# Designing a nanobody against ribonuclease VapC

A methionine, with its flexible, sulfur-containing side chain, sits on a helix of ribonuclease VapC, at the site this nanobody is designed to cover. All structures and outcomes here come from a structure prediction model, and none has been tested experimentally.

The target: MILADTSIWIDHFRVTNLAVVRAIRERTLVIHPYVIGELALGSLKSRDQTIARLSRFHHLPKVPHDDILKMIETLSLYGRGLGYVDVHLLASCIATANCKLLTRDRRLRETAEQLGIAV

The starting nanobody: QVQLQESGGGLVQAGGSLRLSCAASGRTFSTYFMGWFRQAPGKEREFVATINWNGGFTYYTDSVKGRFTISRDNAKNTVYLQMNSLKPDDTAVYYCAAMAKLSFPFTTPEEYDYWGQGTQVTVSS

Predicted complex (target, then binder):
Amino acid sequence: MILADTSIWIDHFRVTNLAVVRAIRERTLVIHPYVIGELALGSLKSRDQTIARLSRFHHLPKVPHDDILKMIETLSLYGRGLGYVDVHLLASCIATANCKLLTRDRRLRETAEQLGIAV
Amino acid sequence: QVQLQESGGGLVQAGGSLRLSCAASGRTFSTYFMGWFRQAPGKEREFVATINWNGGFTYYTDSVKGRFTISRDNAKNTVYLQMNSLKPDDTAVYYCAAMAKLSFPFTTPEEYDYWGQGTQVTVSS
């Protein structure tokens, strides 16, 4: 399964992303509820249709906030320029069998590579 | 509902290598988050390494990073710990553990549901 972060979706909305298209065709693309939330804060073209389409992908489960705090300490994720939503994406990928994170954010990609969950 | 059996422990000189194996019995081995822990005499059981369901995520305690490698073979229902550049401080009973549902922190023994009996590793100076 491939989880695309907010940066990938923003780029895909502007210029078709071939990795996203391939993952959709292969039925391996999954979405995180917080990625939908971040995209919903933006200026979406055909807003109702876009949110409806995103909501139809398989959703990864959210990791509870207290477990996110424990993960930050356990994996020393602080001080790396990661956002709170970024850590949620990492956590949900680790908790899900055969899940890799696809991102254009350099800091998040480097962390995902170190954790063995980068595309 | 998984049973774990470690093997491959023994006596080795400092700088040497050992490979531990953990054989699992159970239909759902490929769904377990697996770990290695160790306990030296008079000390608490401490985290060594962990691996997720398919081997895509591994994590090591700092003192073994770069020397130890955790791996798994789901076709054989087995987890391995390759231990290189062994030091006397690595002397301990090594335990294999399994977690059916990921819980944090995965570095504490209380989060693991199933345990093996342990295998002794002794590193002489």

Numbering runs sequentially along each chain, not by an antibody scheme. Each variant makes one substitution in the nanobody and is compared with the parent, the best design so far.

## Phe106His

Phe106, in the nanobody's CDR3 loop, rests on the target's helical Thr74 and Leu75. Can histidine's smaller, polar ring do the same?

Prediction: The variant is far less likely to bind, by the model. No reliable complex emerges, perhaps because a polar ring pairs poorly with the hydrocarbon of Leu75.

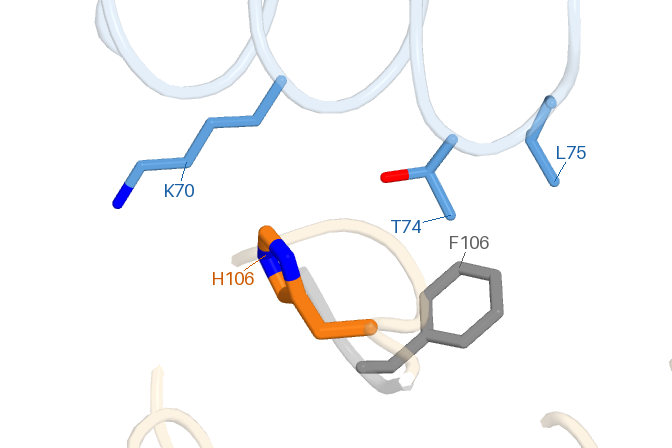
Phe106His beside target Lys70, Thr74 and Leu75, with the old side chain gray, the new one orange and target residues blue. In every panel, a dashed line is a polar contact in that particular model; the description keeps to bonds found in a majority of the models.

## Phe104Gln

Phe104, also in CDR3, lies against the target's Asp67 and Met71. How does glutamine fare beside one charged and one nonpolar neighbor?

Prediction: Predicted affinity falls sharply, and the nanobody's placement becomes uncertain. A flexible amide probably cannot cover the methionine as a flat ring does.

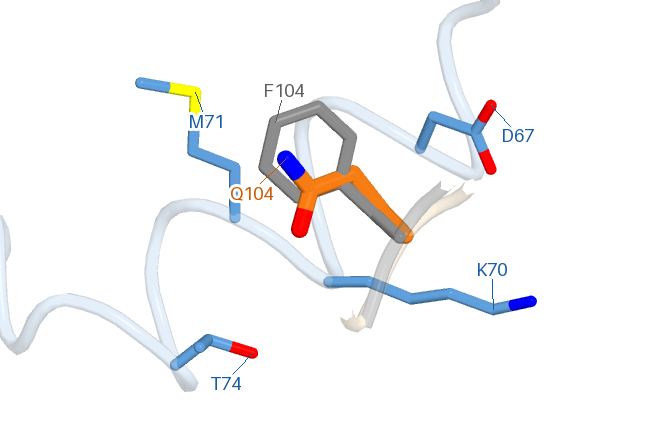
Phe104Gln, overlaid on the parent's pose, with target Asp67, Lys70, Met71 and Thr74.

## Phe104Leu

Leucine keeps position 104 nonpolar but removes the ring that meets target Asp67 and Met71. Is hydrophobicity enough?

Prediction: Binding becomes much less likely in the model, which finds no convincing pose. The ring's size and shape seem to matter too.

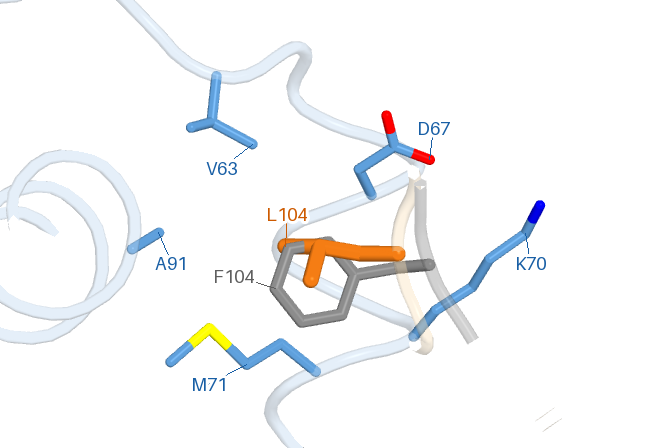
Phe104Leu among target Val63, Asp67, Lys70, Met71 and Ala91.

## Tyr59Leu

In CDR2, Tyr59 hydrogen-bonds to the backbone of target Thr74 and leans on Leu75. What happens with a purely hydrocarbon side chain?

Prediction: Predicted affinity falls, and no dependable pose remains. Leucine's side chain is shorter and cannot hydrogen-bond; either difference could be responsible.

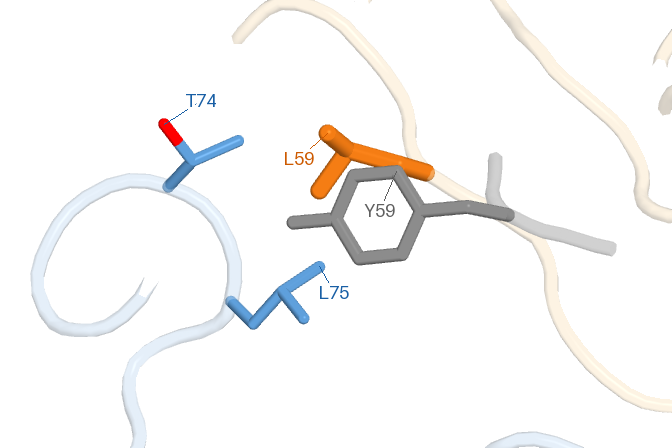
Tyr59Leu next to target Thr74 and Leu75.

## Gly56Thr

Gly56 of CDR2 only grazes the target's Lys100, Leu115, Gly116 and Ile117. What does adding a side chain do?

Prediction: By the model, this variant is less likely to bind, and its docking is unsettled. Branched threonine may crowd the target or resist a loop shape that glycine allows.

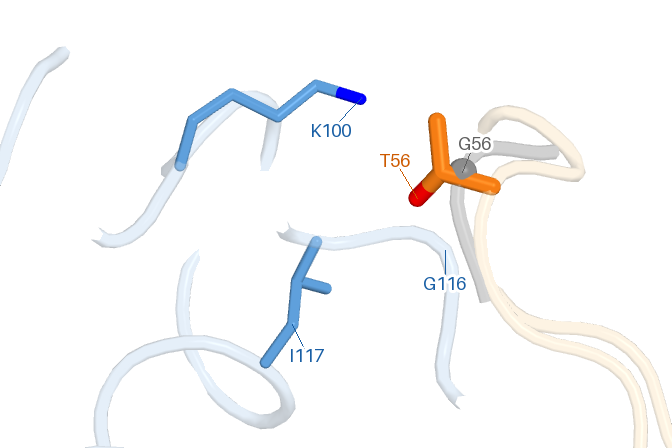
Gly56Thr near target Lys100, Gly116 and Ile117.

## Phe106Ser

Serine replaces the ring that covers target Thr74 and Leu75 with a small hydroxyl side chain. Does the helix suit that?

Prediction: Predicted affinity drops, though less than with histidine, and again there is no trustworthy pose. Both substitutions give up a broad nonpolar face, the likely shared cost.

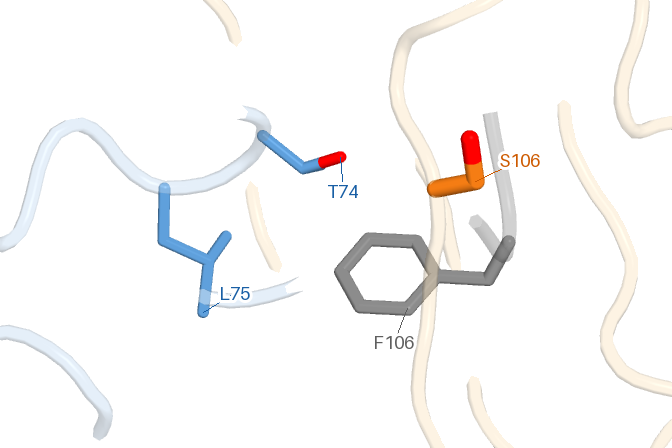
Phe106Ser with target Thr74 and Leu75.

## Phe104Glu

Glutamate brings a negative charge to where Phe104 meets target Asp67 and Met71, with Lys70 nearby. How do the charges balance?

Prediction: The model rates binding far less likely and cannot place the nanobody with confidence. Asp67 may repel glutamate, but neutral glutamine and leucine also fare badly, which points to the missing ring.

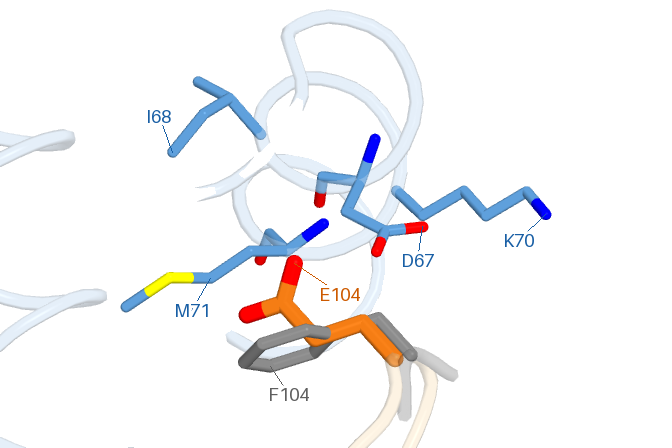
Phe104Glu, overlaid on the parent's pose, with target Asp67, Ile68, Lys70 and Met71.

## Trp53Leu

Trp53 of CDR2 spans the target's Ala95, Thr96 and Ala97, where a helix gives way to a loop. What follows from a smaller hydrophobic residue?

Prediction: Predicted affinity rises, and this variant becomes the parent. Leu53 touches Thr96 and Ala97, leaving Ala95 to the nanobody's Phe33. The nanobody's Asn52 gains a hydrogen bond to the backbone of target Ile94, and its Asn54 now meets Ala97. Less bulk may let these neighbors settle closer.

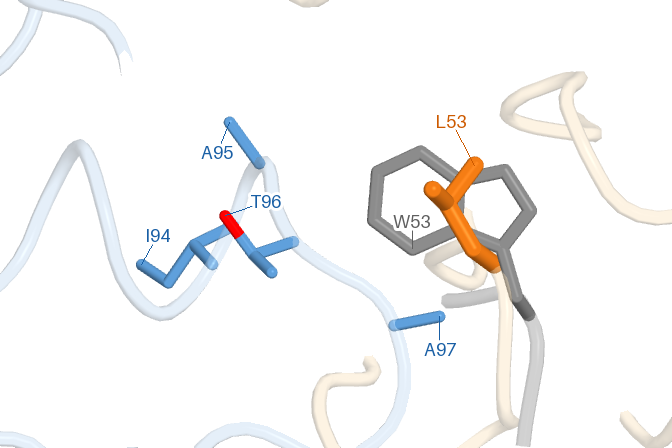
Trp53Leu alongside target Ile94, Ala95, Thr96 and Ala97.

## Phe57Tyr

Phe57, in CDR2, sits against the target's Ile94 and Leu115, both in helices. What difference does one hydroxyl make?

Prediction: A large fall in predicted affinity follows, with no credible pose. Between these hydrocarbon side chains, a hydroxyl probably sheds its water without finding a hydrogen-bond partner.

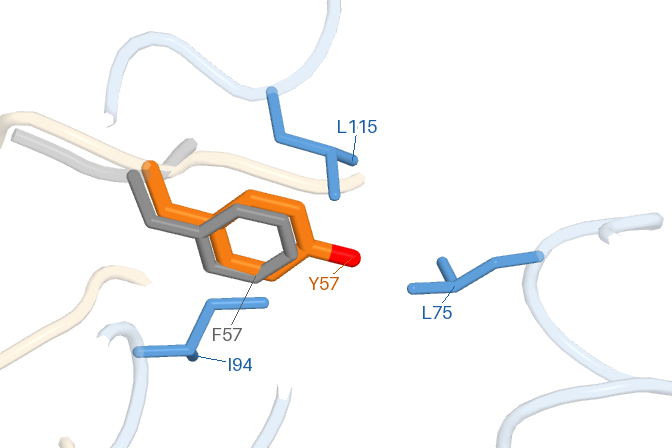
Phe57Tyr among target Leu75, Ile94 and Leu115.

## Phe104Tyr

In the current parent, Phe104 contacts target Asp67, Lys70 and Met71. How does an added hydroxyl fare here?

Prediction: The variant is less likely to bind, by the model, though the penalty is milder than for the other substitutions here. Tyr104 keeps all three contacts, supporting a role for the ring. The nanobody's Phe33 loses touch with target Ala95, so the hydroxyl may nudge the fit.

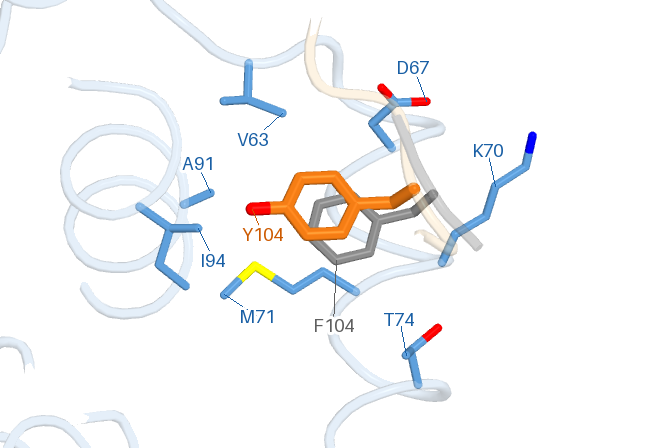
Phe104Tyr with target Asp67, Lys70, Met71, Thr74 and neighboring residues.

## Asn52Trp

Asn52 of CDR2 hydrogen-bonds to the backbone of target Ile94. What if a large aromatic residue takes its place?

Prediction: Modelled affinity falls steeply, and the pose is no longer well defined. Tryptophan likely breaks that bond and needs more room than the backbone leaves.

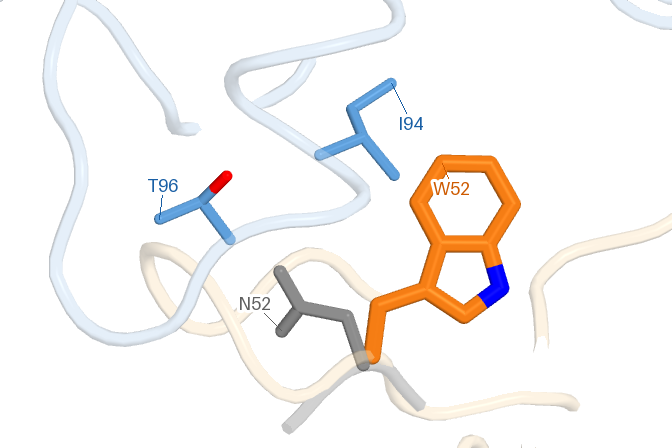
Asn52Trp, overlaid on the parent's pose, near target Ile94 and Thr96.

## Phe57His

Histidine puts nitrogen atoms into the ring that lies on target Ile94 and Leu115. Is being aromatic sufficient?

Prediction: The model finds binding much less likely and settles on no firm arrangement. Together with tyrosine, this suggests that the patch favors a wholly nonpolar ring.

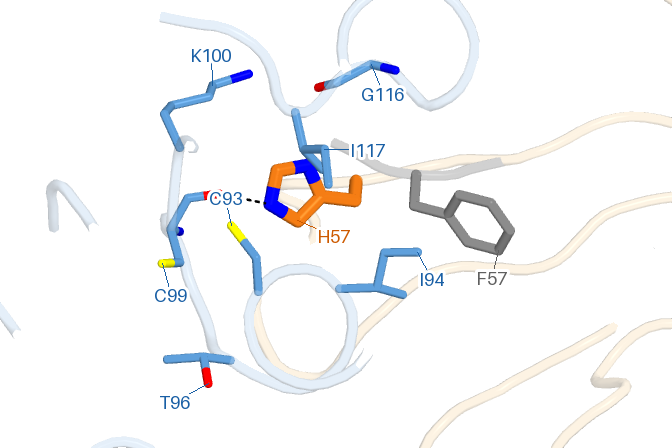
Phe57His with target Ile94, Thr96, Lys100, Ile117 and neighboring residues.

## Asn54Asp

Asn54 of CDR2 touches the target's loop residues Ala97 and Asn98, hydrogen-bonding to both the backbone and side chain of Asn98. What does a similar shape with a negative charge do?

Prediction: Binding is more likely, by the model, and Asn54Asp joins Trp53Leu in the parent. Asp54 keeps the packing and the backbone bond but loses the side-chain bond, so the contacts alone do not explain the gain. A carboxylate may simply accept the backbone's hydrogen bond more readily.

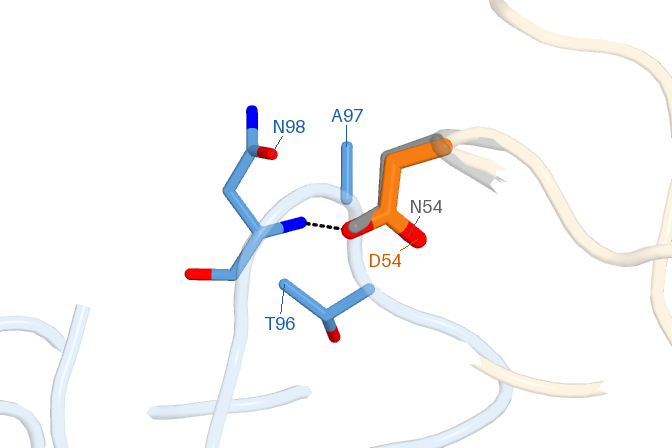
Asn54Asp beside target Thr96, Ala97 and Asn98.

## Leu102Phe

Leu102 of CDR3 nestles against target Ile94 and Ala95. How does a larger hydrophobic side chain compare?

Prediction: Predicted affinity declines. Phe102 touches the same two residues, and the nanobody's Pro105 gains contact with target Lys70. Nothing in those contacts accounts for the decline, though the rigid ring may fit less comfortably.

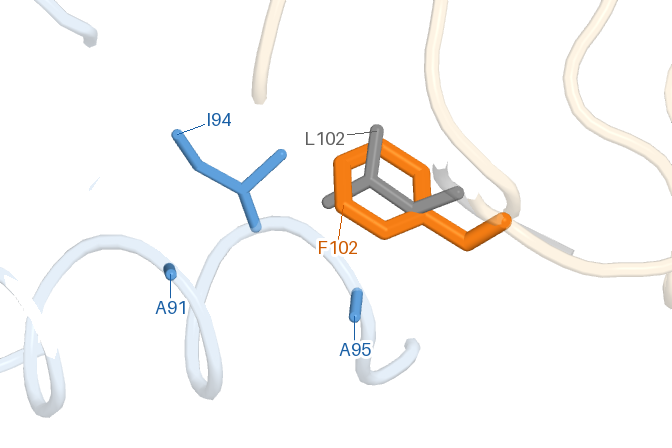
Leu102Phe near target Ala91, Ile94 and Ala95.

## Asp54Ala

Asp54 meets target Ala97 and Asn98 and bonds to the latter's backbone. Can alanine's methyl group serve instead?

Prediction: Alanine makes binding less likely in the model. Both residues remain in contact, but the hydrogen bond disappears along with the charge, which probably explains the loss.

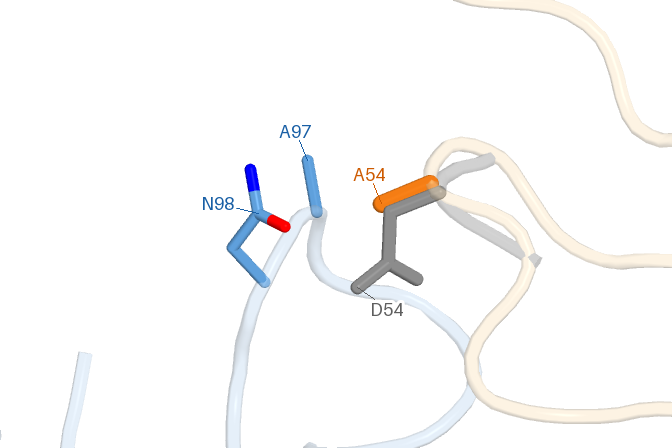
Asp54Ala with target Ala97 and Asn98.

## Asp54Phe

Phenylalanine trades the hydrogen bond between Asp54 and target Asn98 for more nonpolar surface. How does that trade work out?

Prediction: Predicted affinity falls a long way. Like alanine, Phe54 touches Ala97 and Asn98 without a hydrogen bond, and its bulk may add strain against the loop.

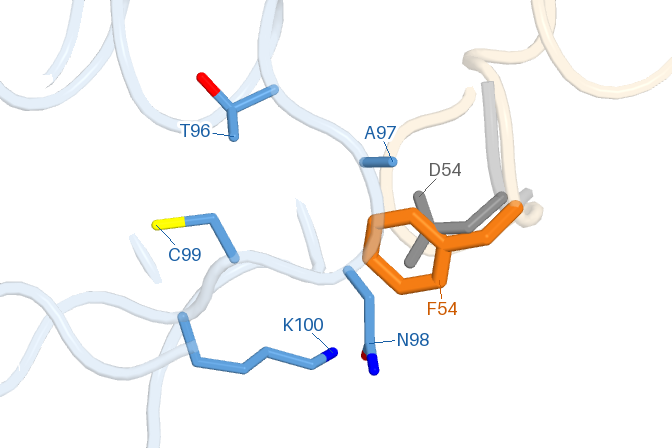
Asp54Phe alongside target Thr96, Ala97, Asn98, Cys99 and Lys100.

## Glu111Leu

Glu111 lies in CDR3 and has no lasting contact with the target. Does swapping its charge for a hydrophobic side chain matter?

Prediction: Predicted affinity rises, and the substitution is kept. Leu111 makes no stable target contact either, so the contacts offer no explanation. An indirect effect on the shape of CDR3 is possible.

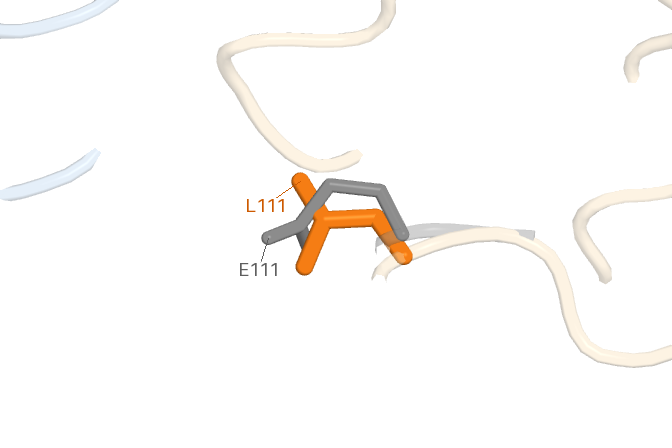
Glu111Leu, with no target residue near enough to be drawn.

## The resulting nanobody

The best design carries Trp53Leu, Asn54Asp and Glu111Leu. By the model, it is far more likely to bind than the starting nanobody, and its interface is predicted with confidence.

Its sequence: QVQLQESGGGLVQAGGSLRLSCAASGRTFSTYFMGWFRQAPGKEREFVATINLDGGFTYYTDSVKGRFTISRDNAKNTVYLQMNSLKPDDTAVYYCAAMAKLSFPFTTPELYDYWGQGTQVTVSS

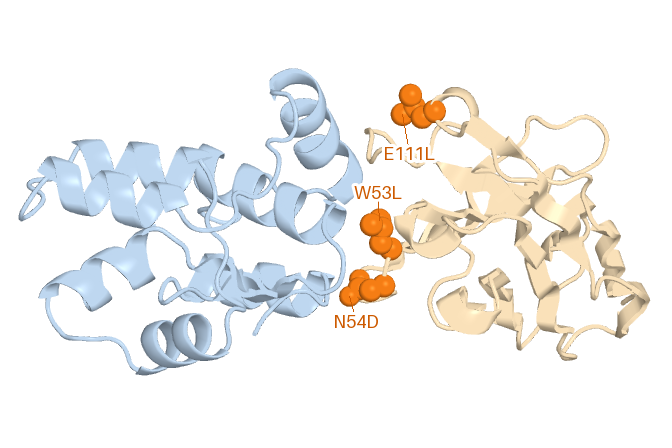
The whole final complex, with the target pale blue, the nanobody pale orange and the side chains that differ from the start as orange spheres.

## What VapC wants from a binder

The predictions favor nonpolar side chains over the target's helices. The nanobody's Phe104 covers target Asp67, Lys70, Met71 and Thr74, its Phe106 covers Thr74 and Leu75, and its Phe57 covers Leu75, Ile94 and Leu115. Phenylalanine outperforms every alternative tried at these positions. Target Ile94 and Ala95 are also met by the nanobody's Phe33 and Leu102.

Polar groups are favored where they reach the target's backbone: the nanobody's Asn52 bonds to Ile94, Asp54 to Asn98, and Tyr59 to Thr74. Away from the interface, leucine is preferred to glutamate at nanobody position 111, for unclear reasons.

On the nanobody, the predictions argue against adding polarity at 57, 104 or 106, removing the ring at 104, and giving up the hydrogen bonds at 52, 54 or 59. They also discourage extra bulk, preferring glycine to threonine at 56, leucine to tryptophan at 53, and leucine to phenylalanine at 102.